Student: The target is the KorC repressor protein of Halopseudomonas xinjiangensis, possibly just one domain of it. The site comprises a short helical stretch, nearby loops and the chain's tail.

Target sequence: MEIPPPYTPKQAYVPTVSLLPYDGGWQAPDREAVRAVLTKAKLDPRLASDFLGVSRKEVNRWTTGEGDVPFACWALLCWRAGVGFTEVWW

Starting antibody Fv: VH: QVQLVQSGAEVKKPGASVKVSCKASGYTITDNPMSWVRQAPGQGLEWMGVIKKDGETKYAQKLQGRVTMTTDTSTSTAYMELRSLRSDDTAVYYCARIDKTAMDVWGQGTTVTVSS VL: DIQMTQSPSSLSASVGDRVTITCRASEDVFVYLSWYQQKPGKAPKLLIYAAEALETGVPSRFSGSGSGTDFTLTISSLQPEDFATYYCQQQGKGPTFGQGTKLEIK

Predicted starting complex, target first:
């Protein structure tokens, strides 16, 4: 059985500080990382809004940089895109 | 300015216990996990354990049952107690604050010598 | 336990050289890896966290890269004060350190 790797290469423009736990120094990604993860997850803003249970207007703000994606939404998007968070011991 | 200041050097006999203190200043000690690391003479760094923000502790498997890590918020001090000391416990013992998943601030180290 | 293996165990280099130290994990640690510098008689100092992020106050000649199991620390132009031992540490499962890389400067 093939299991996809649980990580995203740095070249996918996902800053590693956006992959830290929320209480472990997490920093919200920029709009380019949001767009890249949405593309990899095969979600446009409408599909993302349905997936996350937020308004399409909020998703659009993340993709333009007018607002930061909340951690929980980002973690779900990353999970959907195959960029899995793993647990740290702290 | 964040600082961790540790207690002074200790000389112990096999079978005794040692309790090293680590006084935190410049931040609230319960806002971050605190880890302990030791280094035997001429050797590398060895992780010992962590006390998390909520007081949960996790210890290295080889030390399980011999080590206790605590914090005292009223004095802003973390403690590491190692019991049933052996000669191979001779090391410099460090406390380190965890921030951004890494050990960003370290104490100056406490030398513990265990000899007959 | 996840074992961290550093390469090389020691090296000598000249001021101005580009130096690369590698760290390999026995299991996938994602991006949860840090690099430390330790000078004789001193506590370790954090250089890099989250595999690639530079700690505040650390000179920009230091950089980190990698994810999963293979990680590197690079010093782009070696300075005399970079004489030290370097350690990687994973923070995923039972945090463990690499065995260290001693860097000697001529």
């Amino acid at each position: 059985m093939e299991i996809p790797p649980p990580y995203t290469p740095k070249q996918a423009y996902v800053p590693t500080v956006s992959l830290l736990p929320y209480d472990g120094g997490w920093q919200a990604p920029d709009r380019e990382a949001v767009r890249a993860v949405l593309t990899k997850a095969k979600l446009d803003p409408r599909l993302a809004s349905d997936f996350l249970g937020v308004s399409r207007k909020e998703v659009n703000r993340w993709t333009t940089g007018e607002g930061d994606v909340p951690f929980a939404c980002w973690a779900l998007l990353c999970w959907r895109a195959g960029v899995g968070f793993t647990e740290v011991w702290w | 300015q964040v600082q961790l200041v540790q207690s002074g050097a200790e000389v112990k006999k096999p079978g005794a216990s040692v309790k090293v203190s680590c006084k935190a200043s410049g931040y609230t000690i319960t806002d971050n996990p605190m880890s302990w690391v030791r280094q035997a003479p001429g050797q590398g760094l060895e992780w010992m354990g962590v006390i998390k923000k909520d007081g949960e502790t996790k210890y290295a498997q080889k030390l399980q049952g011999r080590v206790t890590m605590t914090t005292d918020t009223s004095t802003s001090t973390a403690y590491m107690e190692l019991r049933s000391l052996r000669s191979d416990d001779t090391a410099v013992y460090y406390c380190a604050r965890i921030d951004k998943t890494a050990m960003d601030v370290w104490g100056q180290g406490t030398t513990v010598t265990v000899s007959s | 336990d996840i074992q961290m293996t550093q390469s090389p165990s020691s090296l000598s280099a000249s001021v101005g050289d580009r130096v690369t130290i590698t760290c390999r994990a026995s299991e996938d640690v994602f991006v949860y890896l840090s690099w430390y510098q330790q000078k004789p008689g001193k506590a370790p100092k954090l250089l890099i966290y989250a595999a690639e992020a530079l700690e505040t106050g650390v000179p920009s000649r230091f950089s980190g890269s990698g994810s999963g199991t293979d990680f590197t620390l690079t010093i782009s132009s070696l300075q005399p004060e970079d004489f030290a031992t370097y350690y990687c540490q994973q923070q995923g499962k039972g945090p463990t350190f690499g065995q260290g890389t001693k860097l000697e400067i001529k």

Tutor: Every structure and outcome here is computed, and none has experimental support. Numbering runs sequentially along each chain. HC and LC mark the binder's heavy and light chains; unmarked residues are the target's. Each variant is compared with the working design, the best so far.

Student: Will the target be bound less tightly after LC F30W/E52I?

Tutor: Yes, less tightly, by prediction, and no reliable pose emerges. LC Phe30 had rested against Leu19, Val83, Gly84 and Thr86, while LC Glu52 hydrogen-bonded to Thr16. Tryptophan may crowd that patch, and isoleucine's side chain cannot hydrogen-bond.

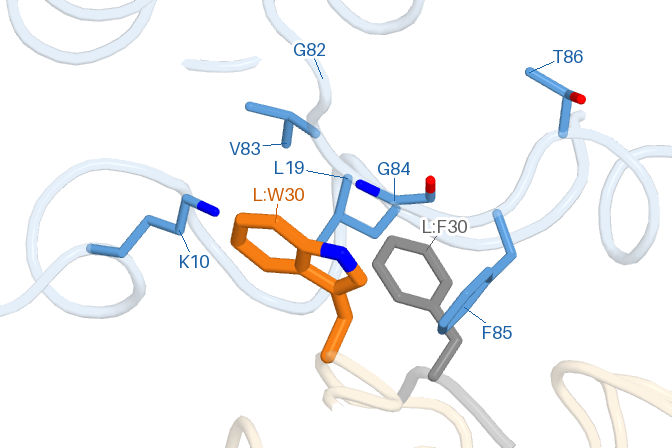
LC F30W near Leu19, Gly84 and Thr86, with the old side chain gray, the new orange and target residues blue. In every panel, a dashed line is a polar contact in that particular model; the text counts only contacts that most of the models share.

Student: Does HC I98L/LC Y32F reduce the binder's hold?

Tutor: Yes, the predicted hold is reduced. HC Leu98 still meets Trp90, but LC Phe32, lying against Leu20 and Pro21, lacks tyrosine's hydrogen bonds to the Leu19 and Thr86 backbones. LC Gln91 also loses its backbone bond with Trp89. The missing hydroxyl is a plausible cause.

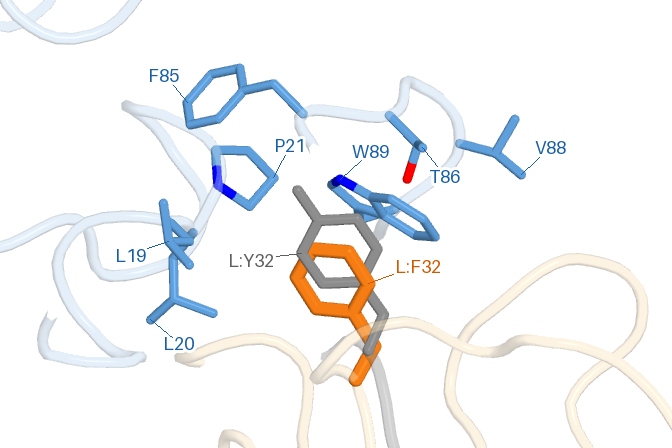
LC Y32F among Leu19, Leu20, Pro21 and Thr86.

Student: Is HC V50Y/K58L/K100F a downgrade from the working design?

Tutor: Yes, a large predicted downgrade, without a credible pose. HC Val50 had touched Trp90, HC Lys58 lay against Trp89, and HC Lys100 grazed Leu20, Gly24 and Gly25. Two new aromatic rings may simply not fit.

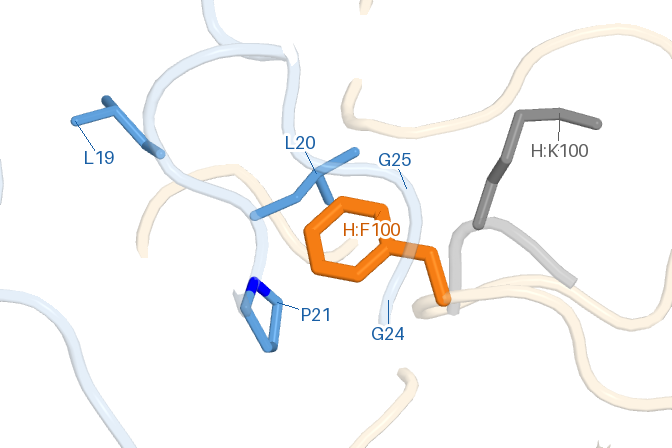
HC K100F laid onto the earlier pose, near Leu20, Gly24 and Gly25.

Student: Will binding be looser after HC K53R/I98P?

Tutor: Yes, it is predicted to loosen. HC Arg53 keeps the salt bridge with Asp23, and HC Pro98 still touches Trp90, but LC Gln91 again loses its bond with Trp89. Both replacements of HC Ile98 coincide with that loss, so its shape may help seat the target's tail.

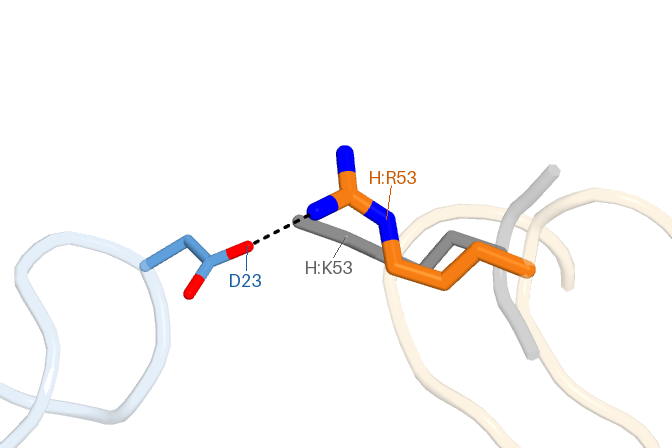
HC K53R beside Asp23.

Student: Does LC F30N/P95F weaken the grip?

Tutor: No, the modelled grip becomes firmer, and this is now the working design. LC Asn30 retains only Gly84 from the phenylalanine's patch. LC Phe95 meets Trp90, where proline touched both Trp89 and Trp90. HC Lys100 gains a backbone bond with Gly24, and LC Tyr32 shifts its packing from Leu20 to Leu19. An aromatic partner may suit Trp90, though either change could be responsible.

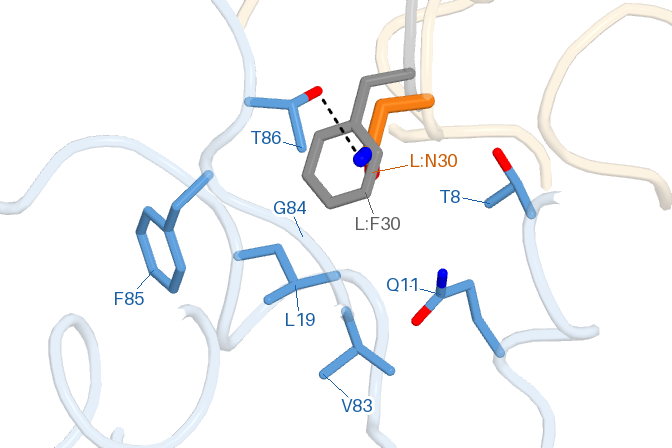
LC F30N near Leu19, Val83, Gly84 and Thr86.

Student: Should LC A53V/G94A count as a step down?

Tutor: Yes, a steep one in the prediction, with no dependable pose. LC Ala53 had only brushed Val17, and LC Gly94 Trp90. Such light contact need not mean spare room, and the glycine may permit a backbone turn that alanine resists.

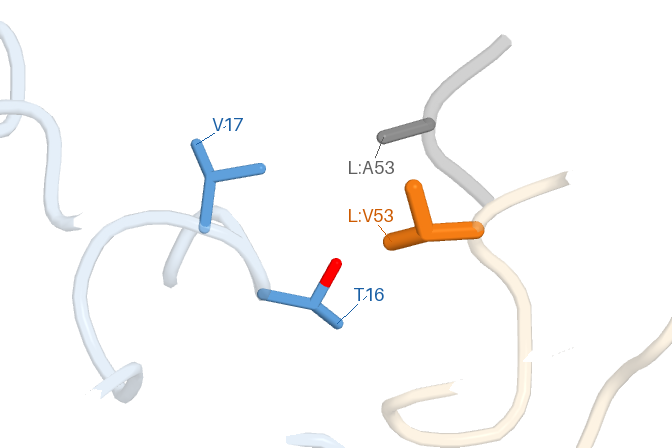
LC A53V beside Thr16 and Val17.

Student: Will the target be held less tightly after HC E56D/M103L?

Tutor: No, more tightly, as computed, so both changes carry forward. Neither position makes steady contact with the target, before or after. LC Tyr49 gains Leu20, while HC Thr101 loses its packing against Leu20 and Pro21. The contacts do not explain the gain.

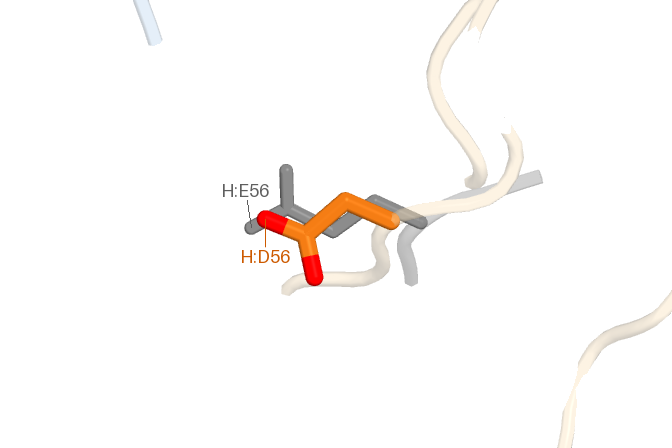
HC E56D, with no target residue close enough to draw.

Student: Does HC D99G/T101E reduce the hold?

Tutor: Yes, the predicted hold is reduced. HC Asp99 had skimmed Asp23, Gly24 and Gly25, and HC Thr101 had lain near Pro21 and Val88. Now the pose differs: HC Gly99 grazes Val17, and HC Glu101 touches Leu20 and forms a salt bridge with Lys10. That bridge apparently cannot repay losing the earlier arrangement.

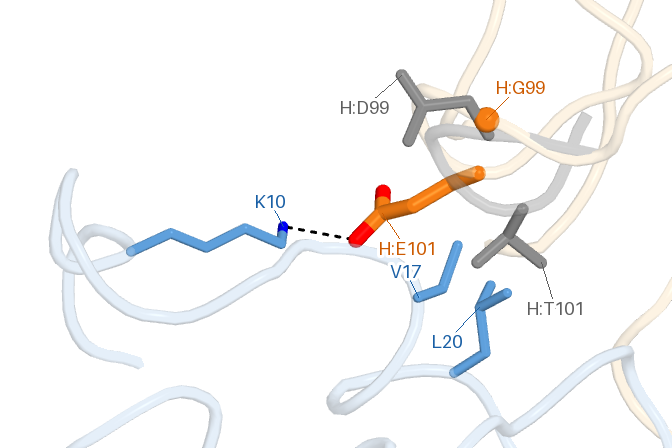
HC D99G/T101E near Lys10, Val17 and Leu20, with the old binder laid onto the new pose.

Student: Is HC D31S/LC G92L a downgrade?

Tutor: Yes, a severe predicted downgrade, leaving no trustworthy pose. HC Asp31 had no steady contact, whereas LC Gly92 sat just beside Thr86, Glu87 and Val88. I suspect leucine is too bulky there.

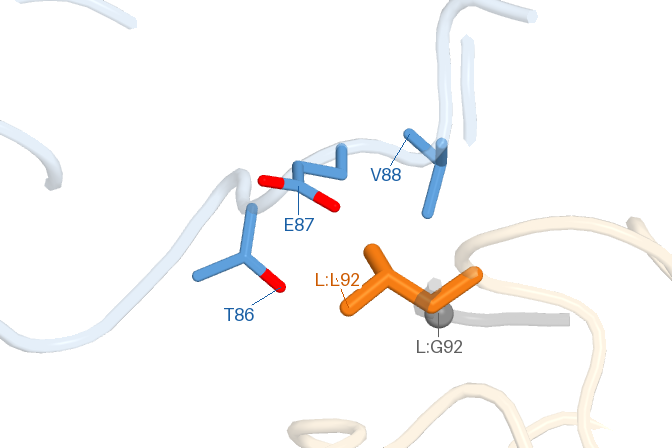
LC G92L laid onto the earlier pose, beside Thr86, Glu87 and Val88.

Student: Will binding be less tight after HC P33I/LC A50E?

Tutor: Yes, far less tight by prediction, and the pose is uncertain. HC Pro33 had pressed against Trp90. LC Ala50 had nestled against Thr16, hydrogen-bonding through its own backbone. Both replacements add bulk at close contacts, and glutamate brings charge toward a largely nonpolar helix.

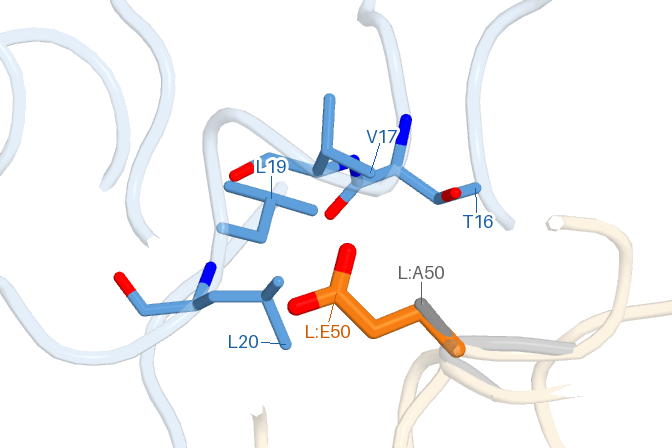
LC A50E laid onto the earlier pose, near Thr16, Val17, Leu19 and Leu20.

Student: Does HC P33A/LC D28Y/Y49F loosen the hold?

Tutor: Yes, the modelled hold loosens. HC Ala33 and LC Phe49 keep their contacts with Trp90 and Leu20, respectively. LC Tyr28 touches Pro9, giving up aspartate's contact with Tyr7 and its bond to the Thr8 backbone. HC Lys52 loses its bond to the Trp90 backbone, LC Glu52 its salt bridge with Lys10, and LC Tyr32 its contact with Val88. These losses may add up.

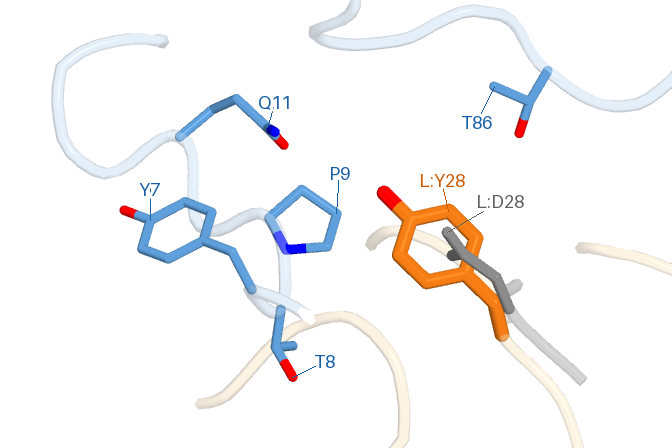
LC D28Y near Tyr7, Thr8 and Pro9.

Student: Does HC K52P/LC Y49D fall below the working design?

Tutor: Yes, far below in the prediction, with no convincing pose. HC Lys52 had lain against Trp90 and bonded to its backbone, while LC Tyr49 covered Leu20. Proline cannot donate that bond and may distort the loop, and aspartate is a poor partner for leucine.

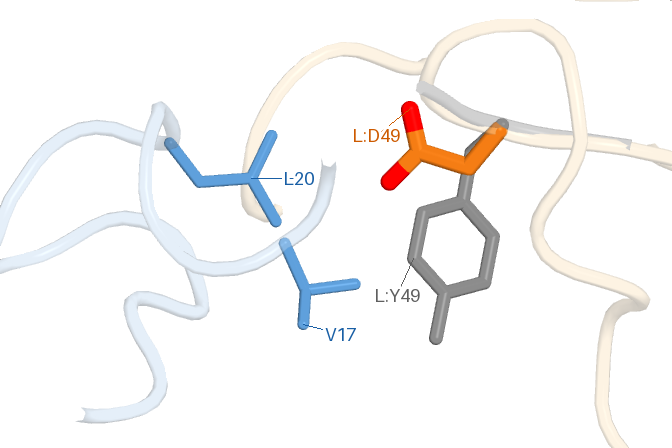
LC Y49D laid onto the earlier pose, near Val17 and Leu20.

Student: Will the target be bound less tightly after LC N30G/G92R?

Tutor: Yes, predicted binding is weaker. LC Asn30 had lightly touched the Val83 to Thr86 stretch; glycine only grazes Thr86. LC Arg92 reaches Thr86 and Trp89, bonding backbone to backbone with the latter. But the pose shifts, separating LC Tyr49 from Leu20 and LC Glu52 from Lys10. New bonds may not compensate for that displacement.

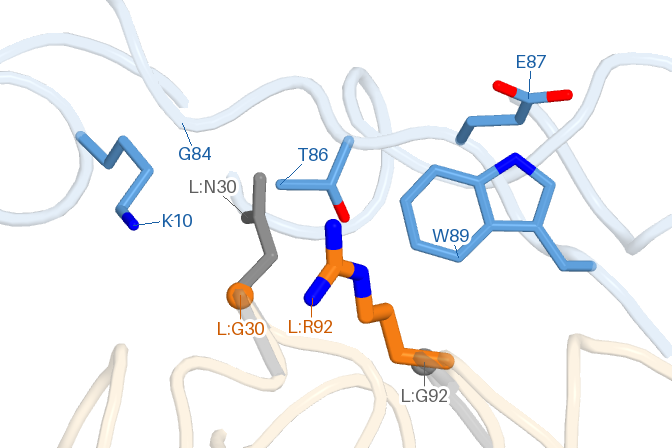
LC N30G/G92R near Gly84, Thr86 and Trp89, with the old binder laid onto the new pose.

Student: Does LC N30S/Q91T/G92I reduce the grip?

Tutor: Yes, the predicted grip is greatly reduced. All three positions previously made only glancing contact. Now LC Ser30 bonds to the Gly84 backbone, LC Thr91 to Trp90, and LC Ile92 to the Trp89 backbone while touching Thr86. Yet the pose shifts, breaking the HC Lys52 bond to Trp90 and the LC Glu52 bridge to Lys10. The contacts hardly explain so large a drop, though bulk at LC 92 is again suspect.

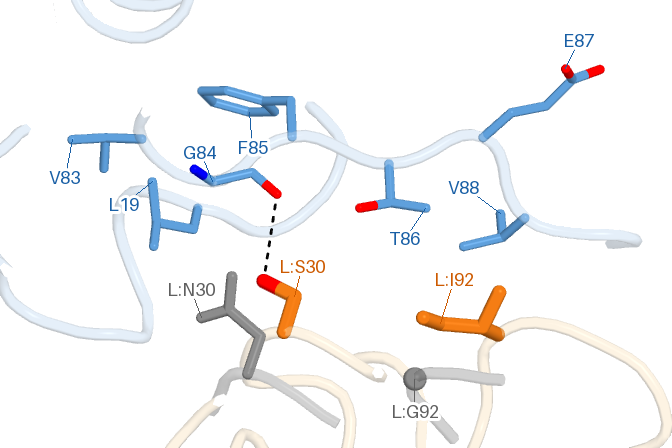
LC N30S/G92I near Gly84, Thr86 and Val88.

Student: Is HC D31S/D99F/LC G92P a downgrade?

Tutor: No, a predicted upgrade, and it becomes the working design. HC Ser31 still makes no steady contact. HC Phe99 lies against Gly24 and Gly25, which aspartate only skimmed; glycines leave backbone exposed for a flat ring. LC Pro92 fits against Thr86 and Val88 more closely than glycine did. HC Lys100 gains Leu20, and LC Gln91 bonds to Trp90.

The HC Lys52 bond and LC Glu52 bridge disappear here too, so neither seems essential. No single change is isolated, but HC D31S appears tolerable, which strengthens the suspicion against LC Leu92 earlier.

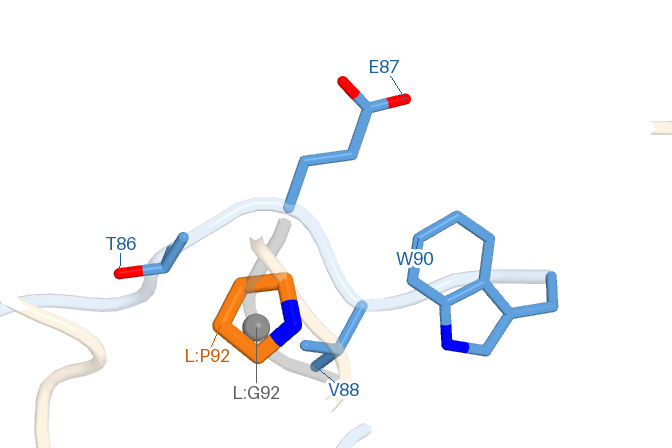
LC G92P beside Thr86, Glu87, Val88 and Trp90.

Student: Which design is best overall?

Tutor: That one, carrying HC D31S/E56D/D99F/M103L and LC F30N/G92P/P95F. It is predicted to be far better than the start, although confidence in its interface is only moderate.

Final sequence: VH: QVQLVQSGAEVKKPGASVKVSCKASGYTITSNPMSWVRQAPGQGLEWMGVIKKDGDTKYAQKLQGRVTMTTDTSTSTAYMELRSLRSDDTAVYYCARIFKTALDVWGQGTTVTVSS VL: DIQMTQSPSSLSASVGDRVTITCRASEDVNVYLSWYQQKPGKAPKLLIYAAEALETGVPSRFSGSGSGTDFTLTISSLQPEDFATYYCQQQPKGFTFGQGTKLEIK

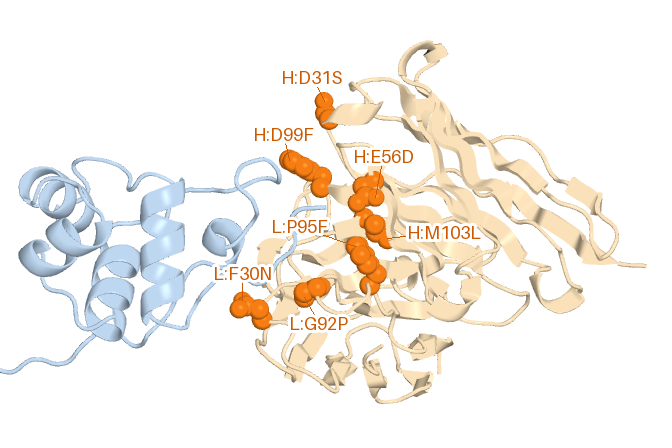
The final complex, target pale blue and binder pale orange, with side chains differing from the start as orange spheres.

Student: What does this target want from a binder?

Tutor: The predictions favor enclosing Trp90 with nonpolar surfaces from HC Pro33, HC Ile98, LC Phe95 and the stem of HC Lys52, plus a hydrogen bond from LC Gln91. Along the helix, they favor small LC Ala50 and polar LC Glu52 at Thr16, LC Tyr49 over Leu20, and LC Tyr32 bonding to the Leu19 backbone.

At the loops, they favor a positive charge at HC 53 for Asp23, a flat ring at HC 99 over Gly24 and Gly25, asparagine at LC 30 beside Gly84, and compact proline at LC 92 against Thr86 and Val88.

They disfavor long or branched side chains at LC 92, extra bulk at HC 33, HC 50, LC 53 or LC 94, and acidic residues near Leu20 at LC 49, LC 50 or HC 101. Since changes came in groups, these preferences are inferences, but variants that gained bonds by moving the pose consistently fared worse.